# Fitting an antibody to VapC

The target is VapC, a tRNA(fMet)-specific endonuclease from Fibrobacter. The site spans helices, strands and loops, mixing charged and hydrophobic side chains.

Target sequence: MDKRFLLDSNLISELSKPQPNTNVLTNIQRFEPLCAISAITLQEALFGIELLPDGSRKNKLKEYVEIVKQKFDVFPYDATAAAYYAEVVAKCNKAGQPRPICDSQIAATALTNDLILVTRNSKDFEPIAKITPLKLENWFEA

Starting antibody Fv: VH: QITLKESGPTLVKPTQTLTLTCTVSGFSLTSYRVNWIRQPPGKALEWLGVIRTDGITYYNAAFMSRLTITKDNSKNQVVLTMNNMDPVDTATYYCARTLGEPPYRELGYWGQGTLVTVSS VL: DIQMTQSPSSLSASVGDRVTITCKASQDIRYFLAWYQQKPGKAPKLLIYDASNLHTGVPDRFSGSGYGTDFTFTISSLQPEDIATYFCQQNLATPYTFGQGTKLEIK

The two are predicted to dock like this:
């Protein structure tokens, strides 16, 4: 199915909570077949799990990530995304607005795959969105 | 200047395979998606499918069994192949580029169209 | 598939009139809607994207509104060159379906 939305790590973290935000749940219920995640989002989730001590919490989160991988396509970070990253992030750095690496990689993945980036933290992406066609949505809000 | 131009046969017999070529100019197929749309005479537009910049395709399920879209980035060509043509497939066929850089899906640039008649 | 239904199928109006065309989606498409103008023998021309945004070079007498399932396209003061067929299209989910069109004529 042609995907429309790239979910950021904070959306994936929210869905793991006992009582997720109602607006996030409503949007996921309506648009789940059109949603994807980046390989960078998967990397962040797996890395955070590997830092945890062995036990039931770590095992529950591992099970959760397997469910996420089954529900959502995982878009790779490829050479096209890397080229976009280099151009855009260099412009931001030269303008005195350095960008976090992982956030910038997620944005580049959205740009190269024609996806709307869904995030709680739209302001973190504004420097990139000002100089690219990146579209942002916040599903925590109505 | 951004242009798209459809070329190929204007008359096809029932059961034959239609091949149409969309030749593009003024933009790169590595940067923009290309869609195929058709319009039977006096009827509504029908979206057929799209080819992504990376070559992945999505098709309208109504045509999926007999429709193929391919491209050659170096030749600036996108090719529509439709098998087993029937008189109901008589239509003007368009290729179209999206409005701007991703993620826009609106069709901002259209070819002039080519009428394909399917008749014995 | 998401079905798009336009009303009316045809419309006659006088120069200077306000013209309204509606488009209804069979399911919630949020703002993922475009409007096109097609003159006889020509390819469609994009007028409105994201339900309400004018495409570059489109006169400001054209406007769009709506969210979810019910959308409206308006020409505030009809001009002779606006004789055409008008189509809506959803672009949320494949197939990216079009409405059946509204033929606009001048009285």
């Amino acid at each position: 199915m042609d995907k429309r939305f790239l979910l950021d790590s904070n959306l994936i973290s929210e869905l793991s909570k006992p009582q997720p935000n109602t607006n996030v749940l409503t949007n996921i219920q309506r648009f789940e077949p059109l949603c994807a995640i980046s390989a960078i989002t998967l990397q962040e989730a797996l890395f955070g799990i590997e830092l945890l001590p062995d036990g039931s919490r770590k095992n529950k989160l591992k099970e959760y990530v397997e469910i996420v991988k089954q529900k959502f396509d995982v878009f790779p970070y490829d050479a096209t995304a890397a080229a976009y990253y280099a151009e855009v992030v260099a412009k931001c750095n030269k303008a005195g607005q350095p960008r976090p690496i992982c956030d910038s990689q997620i944005a580049a993945t959205a740009l190269t795959n024609d996806l709307i980036l869904v995030t709680r933290n739209s302001k973190d992406f504004e420097p990139i969105a000002k100089i690219t066609p990146l579209k942002l949505e916040n599903w925590f809000e109505a | 200047q951004i242009t798209l131009k459809e070329s190929g046969p204007t008359l096809v017999k029932p059961t034959q395979t239609l091949t149409l070529t969309c030749t593009v100019s003024g933009f790169s197929l590595t940067s923009y998606r290309v869609n195929w749309i058709r319009q039977p005479p006096g009827k509504a537009l029908e979206w057929l499918g799209v080819i992504r910049t990376d070559g992945i395709t999505y098709y309208n399920a109504a045509f999926m069994s007999r429709l193929t879209i391919t491209k050659d980035n170096s030749k600036n060509q996108v090719v529509l192949t439709m098998n087993n043509m029937d008189p109901v497939d008589t239509a003007t066929y368009y290729c179209a580029r999206t409005l701007g850089e991703p993620p826009y899906r609106e069709l901002g640039y259209w070819g002039q169209g080519t009428l394909v008649t399917v008749s014995s | 598939d998401i079905q798009m239904t336009q009303s009316p199928s045809s419309l006659s109006a006088s120069v200077g009139d306000r013209v309204t065309i509606t488009c209804k989606a069979s399911q919630d498409i949020r703002y993922f809607l475009a409007w096109y103008q097609q003159k006889p023998g020509k390819a469609p021309k994009l007028l409105i994207y994201d339900a309400s945004n004018l495409h570059t070079g489109v006169p400001d007498r054209f406007s769009g509104s709506g969210y979810g399932t019910d959308f409206t396209f308006t020409i505030s003061s009809l001009q002779p060159e606006d004789i055409a067929t008008y189509f809506c299209q959803q672009n949320l989910a494949t197939p990216y379906t079009f409405g059946q069109g509204t033929k606009l004529e001048i009285k």

All structures and binding effects here are computed estimates awaiting experimental confirmation. Numbering is sequential along each chain. Antibody residues are marked VH or VL, and unmarked residues are VapC's. Each design modifies the template, the best design so far.

## 1. VH p.Arg52Leu / VL p.Tyr31Phe

VH Arg52 rests against Phe75, and VL Tyr31 hydrogen-bonds to Glu137. Are leucine and phenylalanine neutral replacements as far as binding goes?

No, they are predicted to be severely detrimental. The complex cannot be modelled reliably, so no contacts explain the loss. The starting template stays.

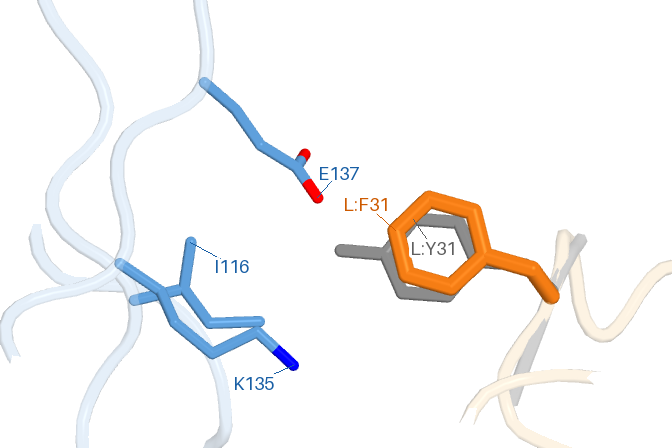
VL p.Tyr31Phe overlaid on the template's pose, old side chain gray and new orange, with VapC's Ile116, Lys135 and Glu137 blue. Each close-up shows one of several predicted models, with close polar atoms joined by dashes; a bond that most other predictions lack is treated as absent in the text.

## 2. VH p.Tyr58Phe / VH p.Glu101Ser

VH Tyr58 touches Met1 and Asp2, while VH Glu101 touches Pro133. Do these swaps damage the interface?

No, predicted binding holds, though neither is carried forward. Both new residues keep those contacts, suggesting that the tyrosine hydroxyl and glutamate charge matter little.

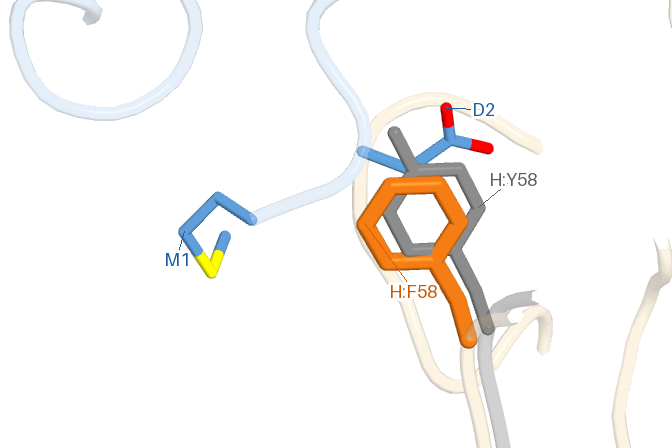
VH p.Tyr58Phe with VapC's Met1 and Asp2.

## 3. VH p.Arg33Lys / VL p.Thr94Val

VH Arg33 forms salt bridges with Asp2 and Asp114, and VL Thr94 touches Asp2. Lysine and valine: keep or toss?

Either, since computed binding is about the same. The template stays. VH Lys33 bridges only Asp114, while VL Val94 adds a backbone hydrogen bond to Asp2, perhaps compensating.

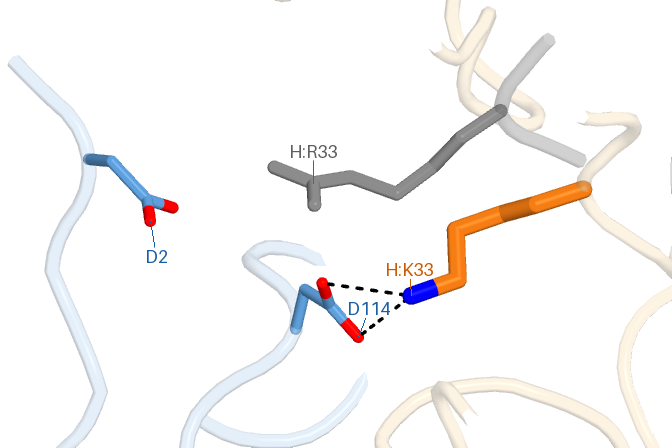
VH p.Arg33Lys with VapC's Asp2 and Asp114.

## 4. VH p.Thr53Lys / VL p.Asn91Asp

VH Thr53 only grazes Thr112, and VL Asn91 makes a backbone hydrogen bond to Arg4. Would adding these charges make binding worse or better?

Better, by prediction, and this becomes the template. VH Lys53 reaches Tyr84, hydrogen-bonds to the Leu111 and Thr112 backbones, and pairs with Asp114. VL Asp91 adds a salt bridge to Arg4. Complementary charges probably help, though neither swap is tested alone.

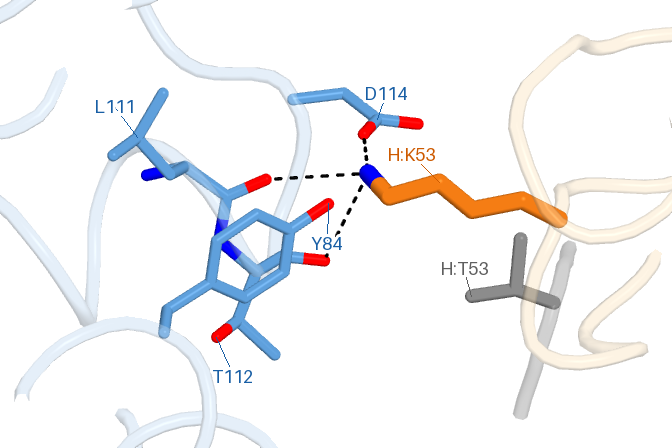
VH p.Thr53Lys with VapC's Tyr84, Leu111, Thr112 and Asp114.

## 5. VH p.Pro102His / VL p.Arg30Thr

VH Pro102 lies against Asp114, while VL Arg30 touches Phe31 and pairs with Glu137. Is this double swap neutral?

No, it is predicted to be beneficial, and both join the template. VH His102 hydrogen-bonds to Asp114 and the Leu111 backbone and touches Pro133. VL Thr30 sits against VapC's Arg30 and Phe31, while VL Asp91 loses its salt bridge. Removing a positive charge near VapC's Arg30 may help, but the credit cannot be divided.

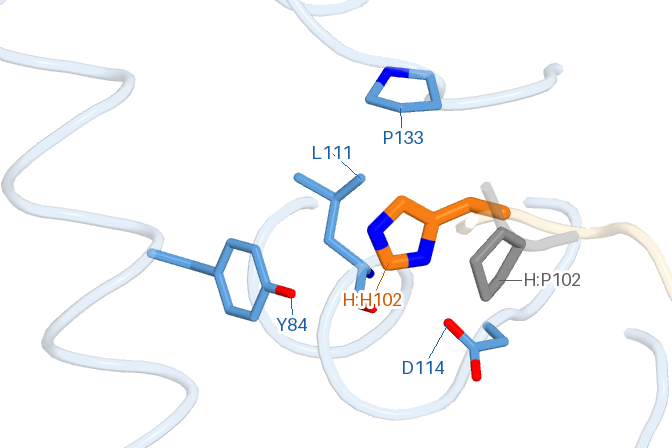
VH p.Pro102His with VapC's Leu111, Asp114 and Pro133.

## 6. VH p.Arg33Leu / VH p.Pro103Gly

VH Arg33 bridges Asp2 and Asp114. VH Pro103 contacts Ile116 and Lys135 and makes a backbone hydrogen bond to Arg4. Do leucine and glycine harm the interface?

Yes, predicted binding suffers greatly, and both are dropped. VH Leu33 scarcely reaches Asp114, and VH Gly103 keeps only the backbone bond. Lost charge pairing and a looser loop could both contribute.

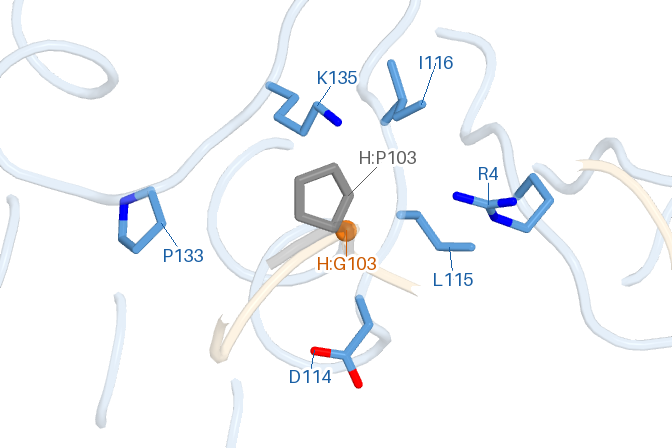
VH p.Pro103Gly with VapC's Arg4, Ile116 and Lys135.

## 7. VL p.Asp91His

VL Asp91 holds Arg4 through a backbone hydrogen bond. Histidine here: keep or toss?

Either. Modelled binding hardly moves, so the template stands. Histidine makes the same bond, which presumably depends little on the side chain.

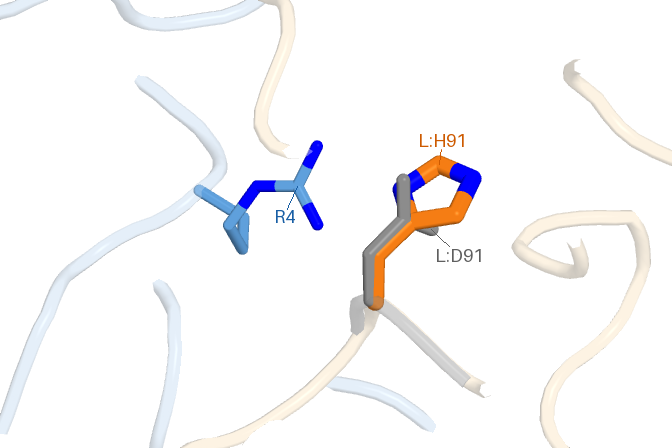
VL p.Asp91His with VapC's Arg4.

## 8. VH p.Pro103Asp / VL p.Tyr31Asn

VH Pro103 meets Arg4, Ile116 and Lys135, and VL Tyr31 bonds to Glu137. Would these swaps leave binding worse or better?

Neither, in the prediction, and the template is unchanged. VH Asp103 keeps those contacts and adds a salt bridge to Lys135, while VL Asn31 makes no lasting contact. Gain and loss may cancel, or both may be small.

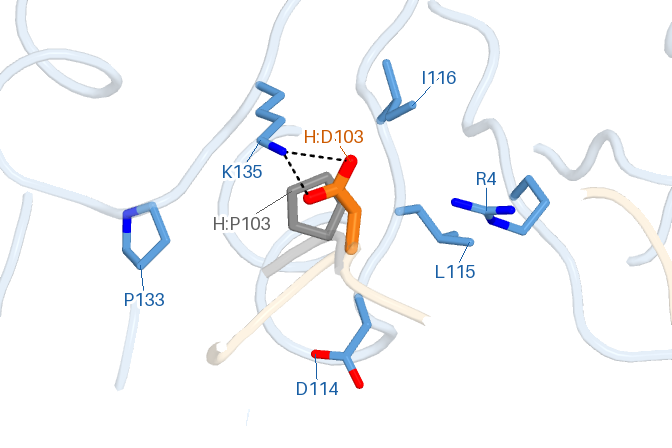
VH p.Pro103Asp with VapC's Arg4, Ile116 and Lys135.

## 9. VH p.Arg105Tyr

VH Arg105 pairs with Asp2 and hydrogen-bonds to the Lys3 and Asp114 backbones, while lying against the similarly charged Arg4. Is tyrosine a neutral change?

No, it is computed to be detrimental and is dropped. Tyrosine still contacts Arg4 and Asp114 but loses Asp2 and Lys3, which apparently outweighs any relief from repulsion.

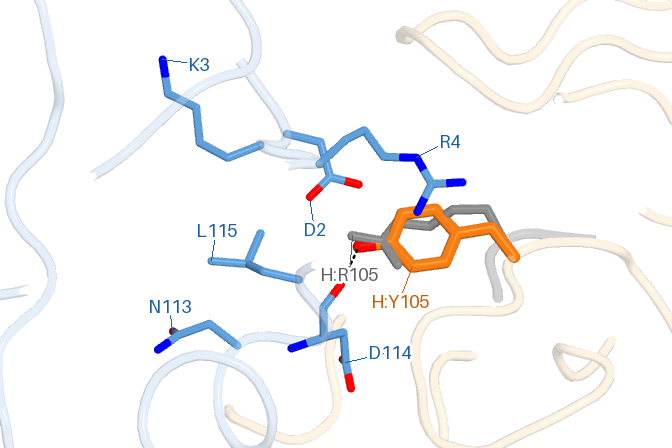
VH p.Arg105Tyr with VapC's Asp2, Lys3, Arg4 and Asp114.

## 10. VH p.His102Val

VH His102 hydrogen-bonds to Leu111 and Asp114 and touches Pro133. Does valine damage the interface?

No, binding is expected to hold, and the template stays. Valine touches all three without hydrogen bonds, suggesting that those bonds bring little net benefit.

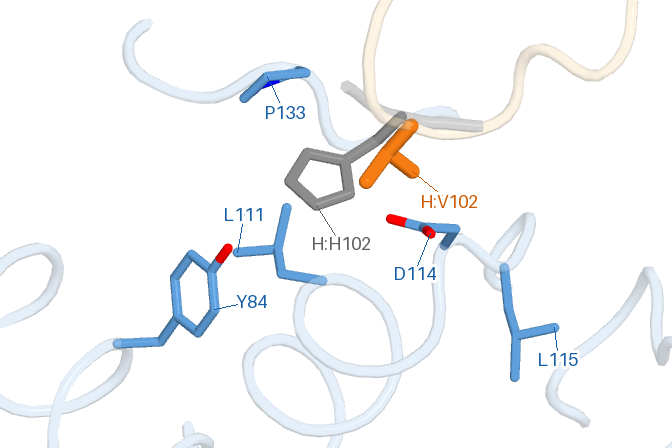
VH p.His102Val with VapC's Leu111, Asp114 and Pro133.

## 11. VL p.Leu92Tyr

VL Leu92 nestles against Phe31 and Leu34 on a helical surface. Tyrosine: keep or toss?

Toss, as predicted binding worsens. Tyrosine keeps Leu34 and bonds to the backbone of VapC's Arg30, but leaves Phe31. VL Phe32 also loses Ile116, and VL Ala93 loses Leu34, so the larger ring probably disturbs nearby packing.

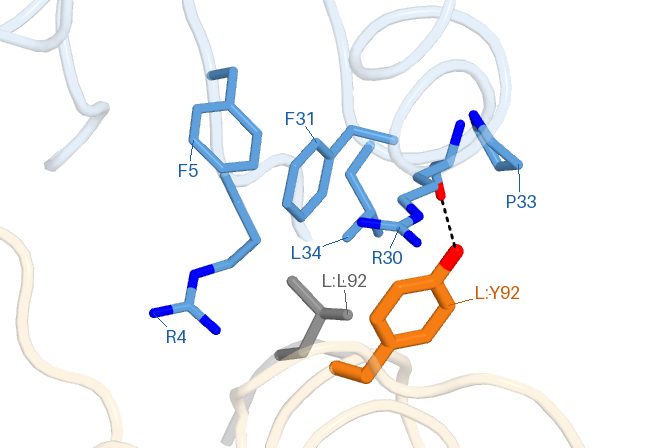
VL p.Leu92Tyr with VapC's Arg30, Phe31 and Leu34.

## 12. VH p.Arg33Tyr / VH p.His102Val

VH Arg33 pairs with Asp2 and Asp114, and VH His102 meets Leu111, Asp114 and Pro133. Would tyrosine and valine make binding worse or better?

Worse, by prediction, so neither is kept. VH Tyr33 hydrogen-bonds to Asp114 but forms no salt bridge, and VH Val102 touches Leu111 and Asp114. Since valine alone is neutral, losing the arginine is the likelier cause.

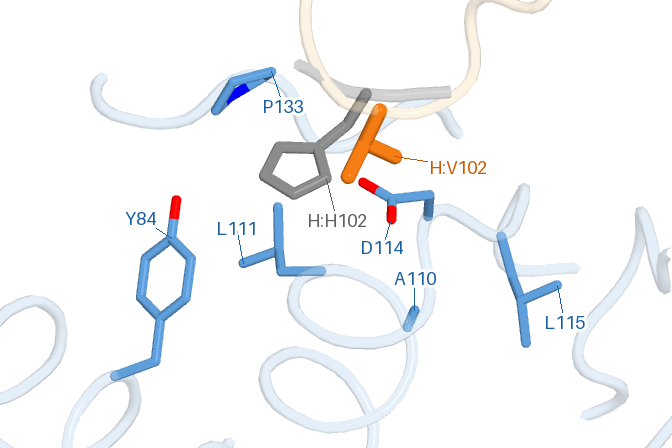
VH p.His102Val with VapC's Leu111, Asp114 and Pro133.

## 13. VL p.Thr30His / VL p.Leu92Gln

VL Thr30 touches VapC's Arg30 and Phe31, and VL Leu92 touches Phe31 and Leu34. Is this pair of swaps neutral?

No, modelled binding declines, and both are discarded. VL His30 leaves VapC's Arg30 and bonds to Glu137, while VL Gln92 keeps leucine's partners. A polar amide may suit that hydrophobic patch poorly, though either swap could be responsible.

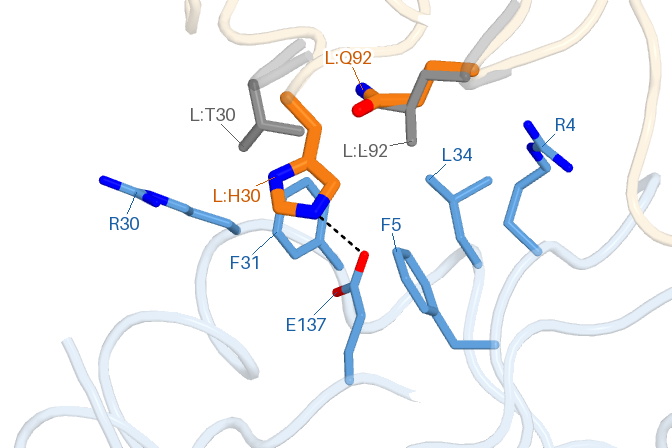
VL p.Thr30His / VL p.Leu92Gln with VapC's Arg30, Phe31, Leu34 and Glu137.

## 14. VH p.Arg105Lys

VH Arg105 engages Asp2, Lys3, Arg4 and Asp114. Does lysine, with the same charge, hurt the interface?

Yes, predicted binding suffers, so arginine stays. Like tyrosine, lysine loses Asp2 and Lys3, and it still places a positive charge beside Arg4. Arginine's broad guanidinium group seems necessary to hold several partners at once.

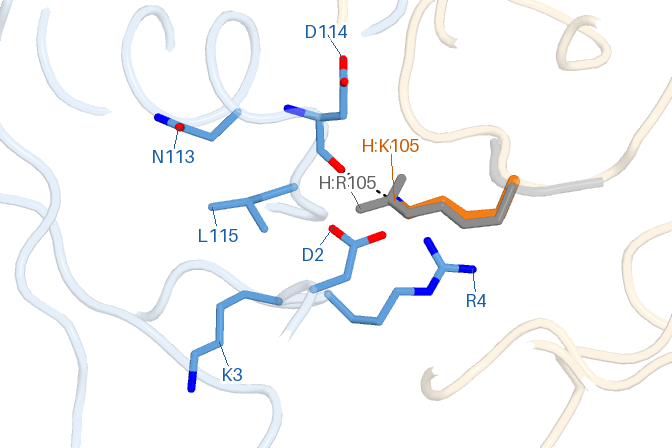
VH p.Arg105Lys with VapC's Asp2, Lys3, Arg4 and Asp114.

## 15. VH p.Tyr58Trp / VH p.His102Asp

VH Tyr58 rests on Met1 and Asp2, and VH His102 contacts Leu111, Asp114 and Pro133. Tryptophan and aspartate: keep or toss?

Toss, because computed binding worsens. VH Trp58 keeps the same partners, while VH Asp102 bonds to the Leu115 backbone but sits against Asp114. Repulsion between the acids is plausible, although tryptophan's bulk may contribute.

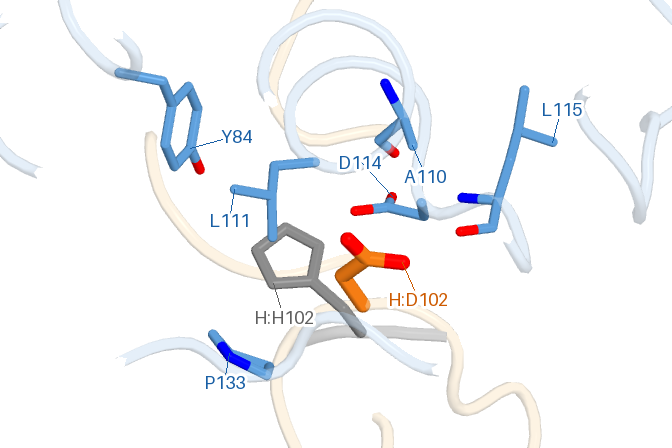
VH p.His102Asp with VapC's Leu111, Asp114 and Leu115.

## 16. VH p.His102Gly

VH His102 bonds to Leu111 and Asp114 and leans on Pro133. Would removing its side chain make binding worse or better?

Better, in the prediction, and glycine enters the template. It only brushes Asp114 and Pro133, while VH Glu101 regains Pro133 and VL Asp28 settles against VapC's Arg30. The contacts do not fully explain the gain, but glycine may let the loop relax.

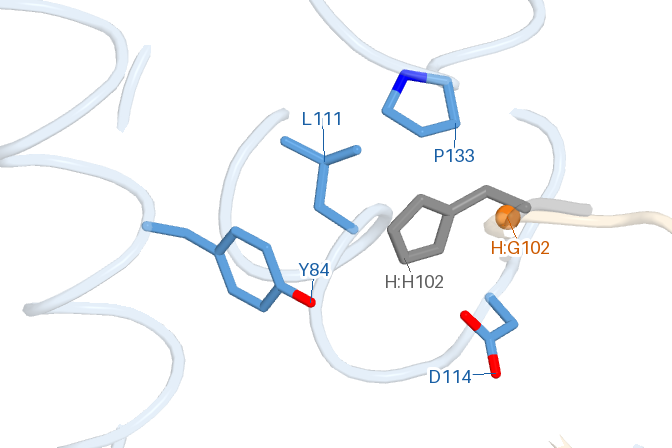
VH p.His102Gly with VapC's Leu111, Asp114 and Pro133.

## What does VapC want from a binder?

Design 16 is best overall, with predicted binding far better than the start. It carries VH p.Thr53Lys / VH p.Pro102Gly / VL p.Arg30Thr / VL p.Asn91Asp.

Final sequence: VH: QITLKESGPTLVKPTQTLTLTCTVSGFSLTSYRVNWIRQPPGKALEWLGVIRKDGITYYNAAFMSRLTITKDNSKNQVVLTMNNMDPVDTATYYCARTLGEGPYRELGYWGQGTLVTVSS VL: DIQMTQSPSSLSASVGDRVTITCKASQDITYFLAWYQQKPGKAPKLLIYDASNLHTGVPDRFSGSGYGTDFTFTISSLQPEDIATYFCQQDLATPYTFGQGTKLEIK

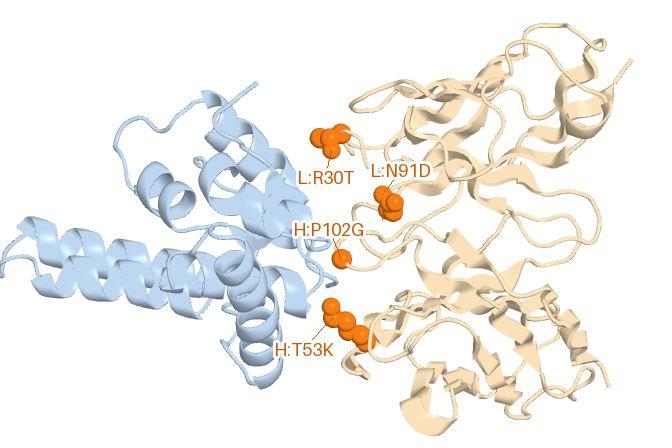
The final complex, with VapC pale blue, the antibody pale orange, and side chains that differ from the start as orange spheres.

The predictions favor positive side chains around Asp2 and Asp114: arginine specifically at VH 105, arginine or possibly lysine at VH 33, and probably lysine at VH 53. They also favor hydrophobic packing, with VL Leu92 against Phe31 and Leu34, and the best design retains VL Phe32 and VH Pro103 against Ile116. Glycine is preferred at VH 102, and threonine appears to suit VL 30, while VL 91 accepts aspartate or histidine.

They argue against uncharged replacements at VH 33, bulky or polar residues at VL 92 and, less certainly, an acid at VH 102. The paired swap VH p.Arg52Leu / VL p.Tyr31Phe is also best avoided.